The target is the nucleoside-triphosphatase DPC56_02740 from Methanobacteriales.

Target sequence: MNIIITGKPGSGKTTLIKKIKNYLEKKGASIGGIFTPEIREGKKRIGFEIIDIMTNERGILAEKGAPGPRVGSYGVNLETIKRVGIPGIEKAIKSADYIIIDEVAPMELKDPNFLVKVEEAFSSDKTVIAAFHRKLIQNIKDREDVQIFKIDPKNREIVYEEIKSIIEGK

Starting binder sequence: MNVSDLPKEERDFLKYLVEKGKLNEDYKRAQEVLSKVVGGKHSKKSTEFMIRIWLTLVEMEEQ

Predicted starting complex, target first:
Amino acid sequence: MNIIITGKPGSGKTTLIKKIKNYLEKKGASIGGIFTPEIREGKKRIGFEIIDIMTNERGILAEKGAPGPRVGSYGVNLETIKRVGIPGIEKAIKSADYIIIDEVAPMELKDPNFLVKVEEAFSSDKTVIAAFHRKLIQNIKDREDVQIFKIDPKNREIVYEEIKSIIEGK
Amino acid sequence: MNVSDLPKEERDFLKYLVEKGKLNEDYKRAQEVLSKVVGGKHSKKSTEFMIRIWLTLVEMEEQ
């Protein structure tokens, strides 16, 4: 069973996923996959990184005014997706107990092979914990291999407890 | 190559199959179009999933 987290920007998706990661690590599990944190100059968001969880390899995913395919004001760095993003998921499929993909969203999907790796992760024997952009949820809600949690500030703790129950096998 | 880079006729063909629920009936043709975007052979379930996501991305870009 794969766990999908969605919600509005700022709903705390990454906070919840990090809390789940910490829980699993305390139980002795190895975690792989990717995070895509914001890059800021002071309070101003100027871009995004991709970070390979298992190796801590990182690179710029997107940056304001940069060349490459565009999402809003950001240019997407396809080389970083190929060097860090896709291999991070591949290594997690091979070697980790759990796979985190934060996030499956328009920037990451500028490389079509990123989605191929997401599908490979879902089809593996490993549980995937992924954040999905809210506009993509309609495409996965009928899958039998996923359970979807739409979070907001009021339900985050309840959702966390429910996710722990799923991971524990019931 | 992205789905948005496909000829309009091929994009419209994929939209038609998804909207009418006919992806299974023309699966071979759908896979031929998909092979221009990603390499390899994909299951019918994976093919449908990927096409649906990519078509949604095209819609998000078009507003």

All structures and effects on binding described here were computed, not measured.

Trial 1 made the binder mutations V38I, H42T and R52N, and ranked worse than the starting design, which served as the baseline. V38 had touched target P112 and V116, whereas I38 reached only V116, and T42 lost the histidine's contact with V116. Position 52 traded packing against target N139 for a backbone hydrogen bond. Thinner coverage of P112 and V116 may explain the result, although no mutation was isolated.

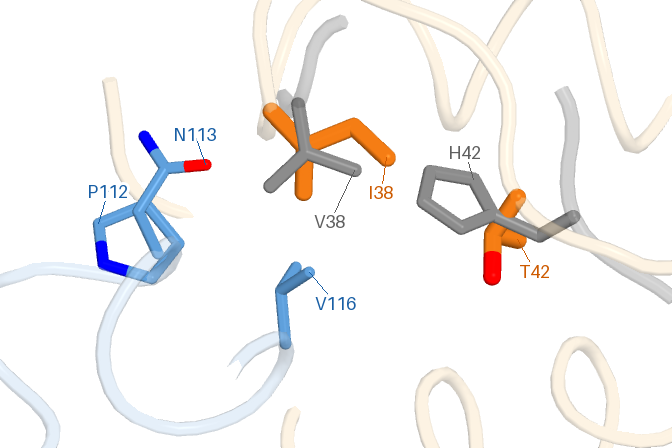
V38I and H42T near target P112, N113 and V116, with old side chains gray, new ones orange and target residues blue. The close-ups each come from a single predicted structure, whose polar contacts are dashed; the description keeps to bonds found in a majority of the models.

Trial 2, V18E, left the ranking about the same. Neither side chain at this position in the binder's first helix made steady contact with the target. A hydrogen bond from binder N2 to the backbone of target K110 disappeared, apparently at little cost. The mutation was not kept.

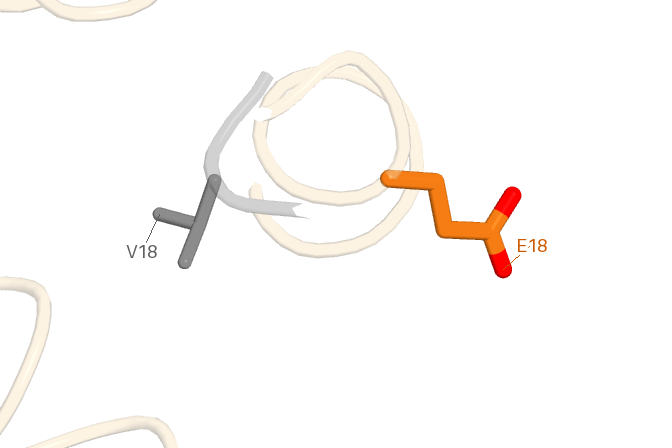
V18E, with the old binder laid onto the new pose and no target residue close enough to draw.

Trial 3 combined K41D, R52K and L57K for a predicted loss. Position 41 stayed out of contact, and K52 rested against target N139 as the arginine had. L57, in the binder's third helix, had packed against target P106 and L109; lysine kept only L109 and brought a positive charge near target K110. Repulsion at a formerly nonpolar contact was a plausible cause.

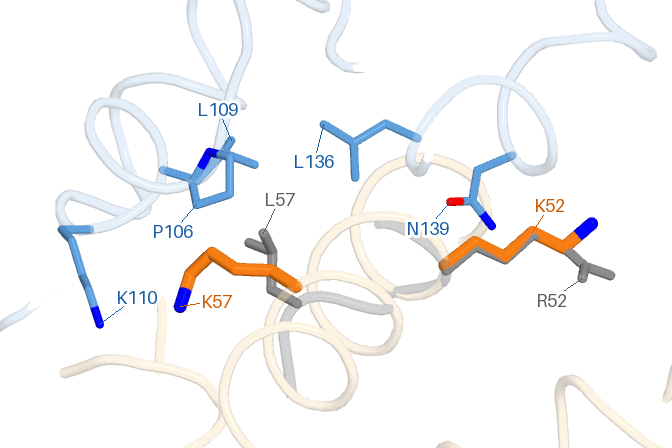
L57K and R52K beside target P106, L109, K110, L136 and N139.

In trial 4, N2K made no appreciable difference to predicted binding and was set aside. This loop residue gave up its hydrogen bond to the backbone of target K110 and its contact with target P112, leaving a like charge near K110. A chain end can probably accommodate such a charge more easily than an interface helix.

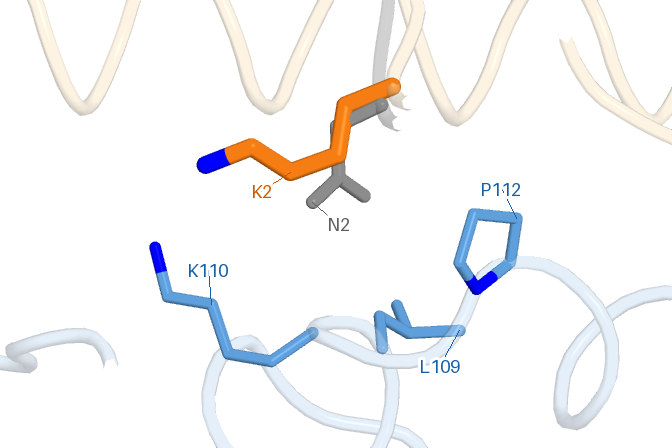
N2K near target L109, K110 and P112.

Trial 5 introduced V38M, and the variant was expected to be a weaker binder. From the second helix, methionine still touched target P112 but exchanged V116 for L115. Meanwhile, binder W54 lost its packing against both P112 and L115, suggesting that the longer side chain competed with a neighbor for the same surface.

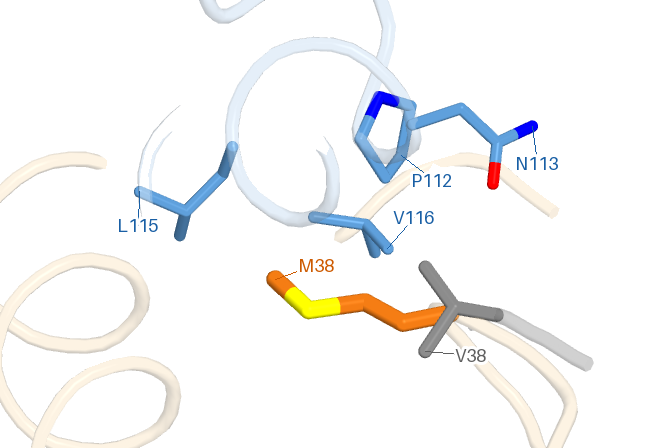
V38M with target P112, N113, L115 and V116.

With N2K, W54Y and M60N, trial 6 ranked worse. K2 had no steady contact, but that mutation had been neutral alone. Y54 retained the tryptophan's packing against target P112 and L115 and added a hydrogen bond to the P112 backbone. M60 had lain against target P106 and K135, whereas the shorter, polar asparagine only grazed K135, making it the likelier source of the loss.

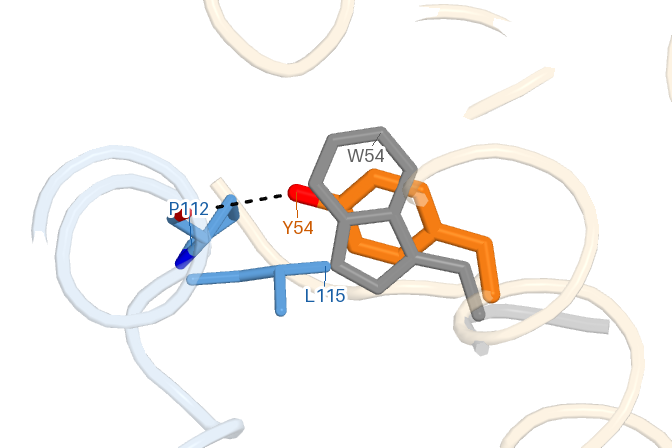
W54Y beside target P112 and L115.

Trial 7 brought together H42R, F49I and I53R, giving a large predicted loss. The original residues had covered much of the site: H42 met target V116, F49 met target L115, E119 and I140, and I53 met target L115, L136 and N139. The variant could not be placed reliably, so its contacts were unknown. Removing an aromatic ring while putting a charge among leucines may have disrupted the hydrophobic center of the interface.

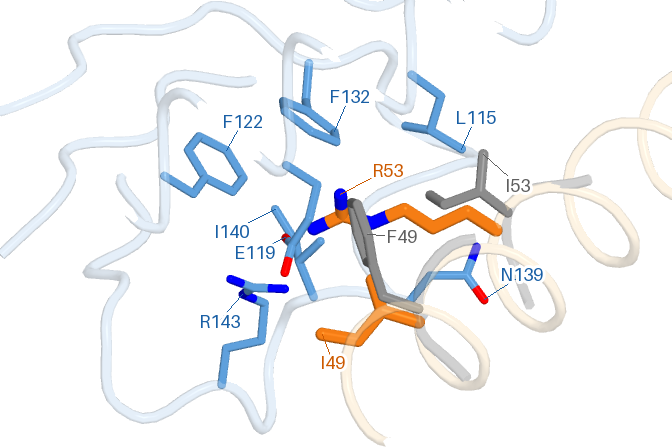
I53R and F49I laid onto the earlier design's pose, near target L115, E119, N139 and I140.

Trial 8, E61D, ranked about level with the baseline and was not adopted. The shorter acid preserved the salt bridge from the third helix to target K110, so charge seemed to matter more than length here.

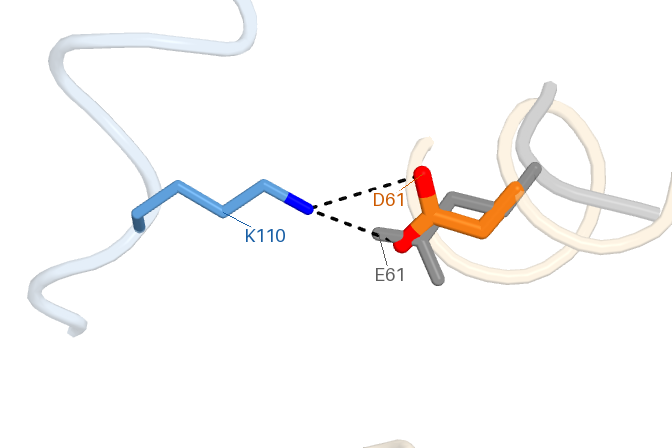
E61D next to target K110.

Trial 9 tested V38Y, H42Y and I53N, and a weaker binder was expected. Y38 touched target P112 but no longer V116, while Y42 maintained its position's contact with V116. N53 gained a hydrogen bond to target N139 but lost target L136, and binder S46 lost its hydrogen bond to target E119. A polar group at 53 may have been a poor substitute for nonpolar packing, though the tyrosines could also have contributed.

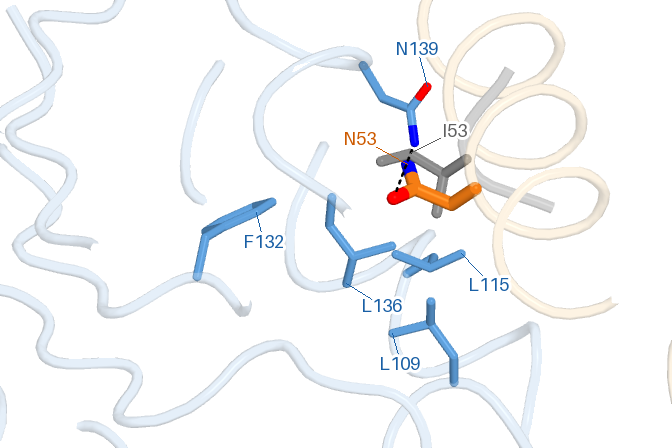
I53N among target L109, L115, F132, L136 and N139.

In trial 10, T56I and E61V produced a predicted loss. I56 packed against target L136 and N139 but lacked the hydroxyl with which threonine could hydrogen-bond to N139. V61 only brushed target K110, where glutamate had formed a salt bridge. Added hydrophobicity apparently did not repay the loss of these polar interactions.

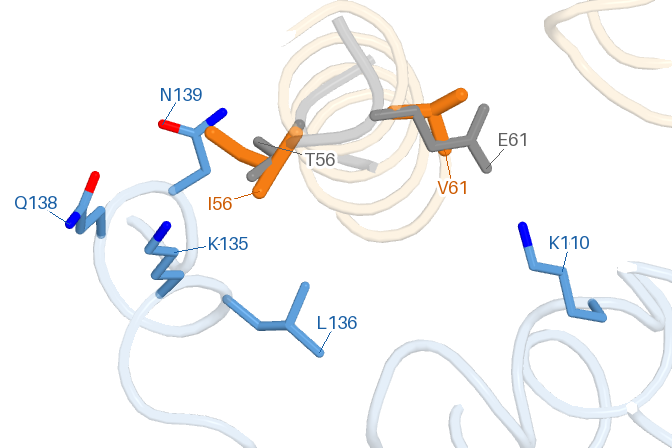
T56I and E61V with target K110, K135, L136, Q138 and N139.

The pair M50V and M60I ranked worse in trial 11. V50 still touched target L115 and V116, while I60 kept target K135 but lost P106. The hydrogen bond from binder S46 to target E119 also vanished. Branched side chains may have lacked methionine's reach and flexibility at one or both positions.

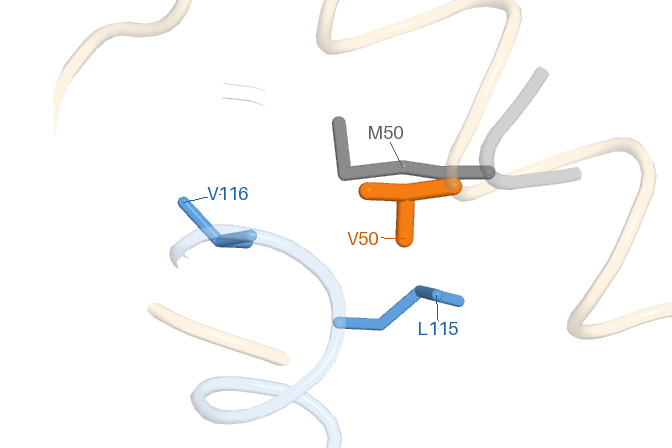
M50V beside target L115 and V116.

Trial 12 made the single mutation H42F and ranked better, becoming the new baseline. Both rings packed from a binder loop against target V116, so the partner was unchanged. Phenylalanine is less polar than histidine and probably suited the valine's hydrocarbon surface better.

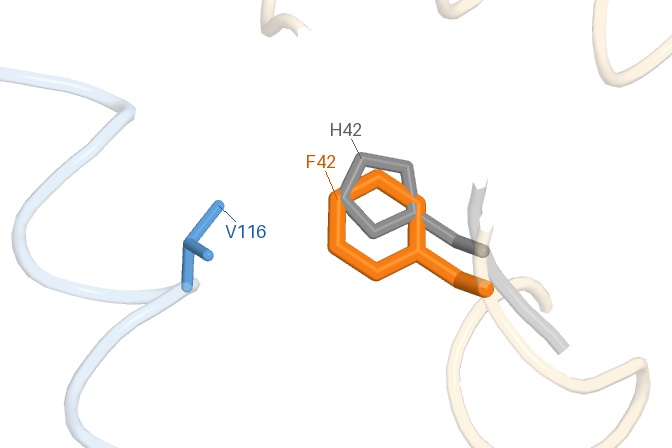
H42F beside target V116.

Trial 13 added M1S, T56S and E61D to that baseline, for a predicted loss. Position 1 only skimmed target P112 before and after, and D61 retained the salt bridge to target K110. S56 kept the hydrogen bond to target N139 but lost contact with L136. Since E61D had earlier been neutral, threonine's missing methyl group was a reasonable suspect.

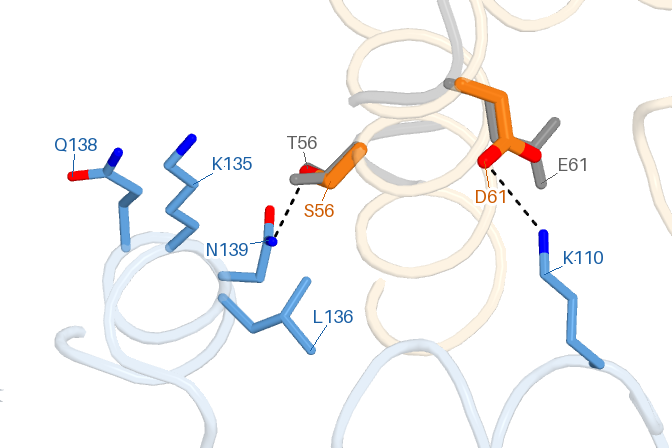
T56S and E61D near target K110, K135, L136, Q138 and N139.

In trial 14, G39Y and W54F yielded a design expected to be a stronger binder, and both joined F42 in the baseline. Glycine had made no steady contact, whereas Y39 packed against target N113 and formed a backbone hydrogen bond with it. F54 covered target P112 and L115 as tryptophan had. Either the added contact or the smaller ring could have been responsible.

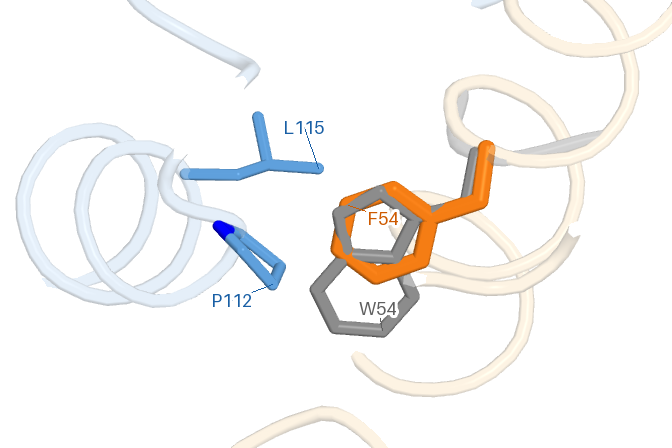
W54F with target P112 and L115.

Trial 15, F54Y with M60D, ranked far worse. Y54 kept its packing against target P112 and L115 and hydrogen-bonded to the P112 backbone. D60 formed a salt bridge with target K135 but lost P106. As in trial 6, a short polar residue at 60 accompanied the loss, which suggested that even a salt bridge could not replace methionine's packing. Both trials also contained Y54, however, so neither separated the two effects.

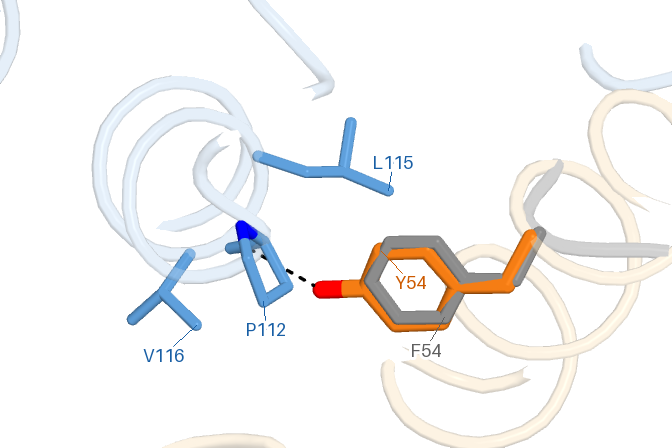
F54Y near target P112, L115 and V116.

A30I, in trial 16, was a predicted loss. Neither residue at this second-helix position made steady contact with the target, so the contacts offered no explanation. The extra bulk may have disturbed the binder's own packing.

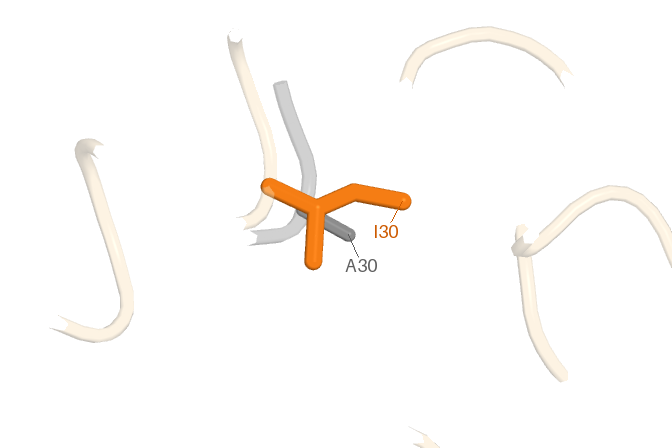
A30I, with no target residue close enough to draw.

Trial 17 combined E10D, S35I and F54Y for a large predicted gain, and all three were kept. Positions 10 and 35 had no steady target contact before or after. Y54 retained target P112 and L115, but now also packed against target L109 and hydrogen-bonded to its backbone, rather than to that of P112 as earlier tyrosines had.

Contacts along the second helix changed too. Binder D26 gained a salt bridge to target K110 and binder R29 reached target L78, while binder V37 and V38 left P112. The helix may have settled differently, though no one mutation could be credited. Tyrosine's presence in this design, with M60 intact, strengthened the suspicion that position 60 lay behind the losses in trials 6 and 15.

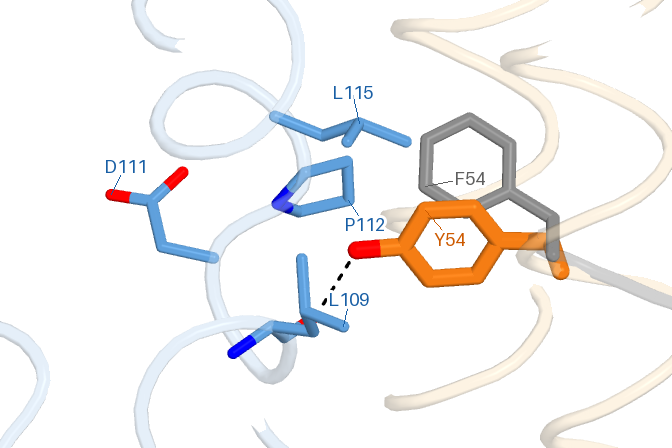
F54Y with target L109, D111, P112 and L115.

The design from trial 17 was the best overall. It carried E10D, S35I, G39Y, H42F and W54Y relative to the start, ranked far better, and had a confidently predicted interface, although Y39 was no longer among its contacts.

Final binder sequence: MNVSDLPKEDRDFLKYLVEKGKLNEDYKRAQEVLIKVVYGKFSKKSTEFMIRIYLTLVEMEEQ

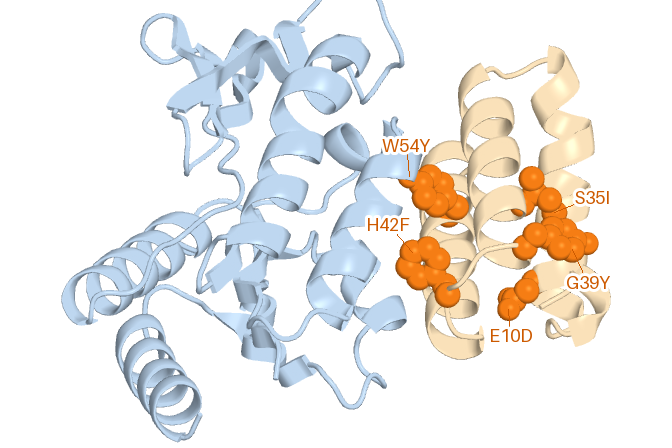
The whole final complex, with the target pale blue, the binder pale orange and side chains that differ from the start as orange spheres.

For this target, the predictions favor a hydrophobic helical face, with binder F49, M50, I53 and L57 covering target P106, L109, L115, V116, L136 and I140. They favor phenylalanine at binder position 42 against target V116, a long nonpolar side chain at 60, and an aromatic ring at 54, where tyrosine can also bond to the target backbone in a suitable setting. Around this center, the preferred design has acids such as binder D26 near target K110, binder S46 bonded to target E119, and threonine at 56 to serve both target L136 and N139.

The predictions argue against larger residues at binder positions 30 and 38. Less certainly, because the mutations came in groups, they also disfavor polar or charged residues at 53 and 60, a positive charge at 57, and purely nonpolar replacements at 56 and 61.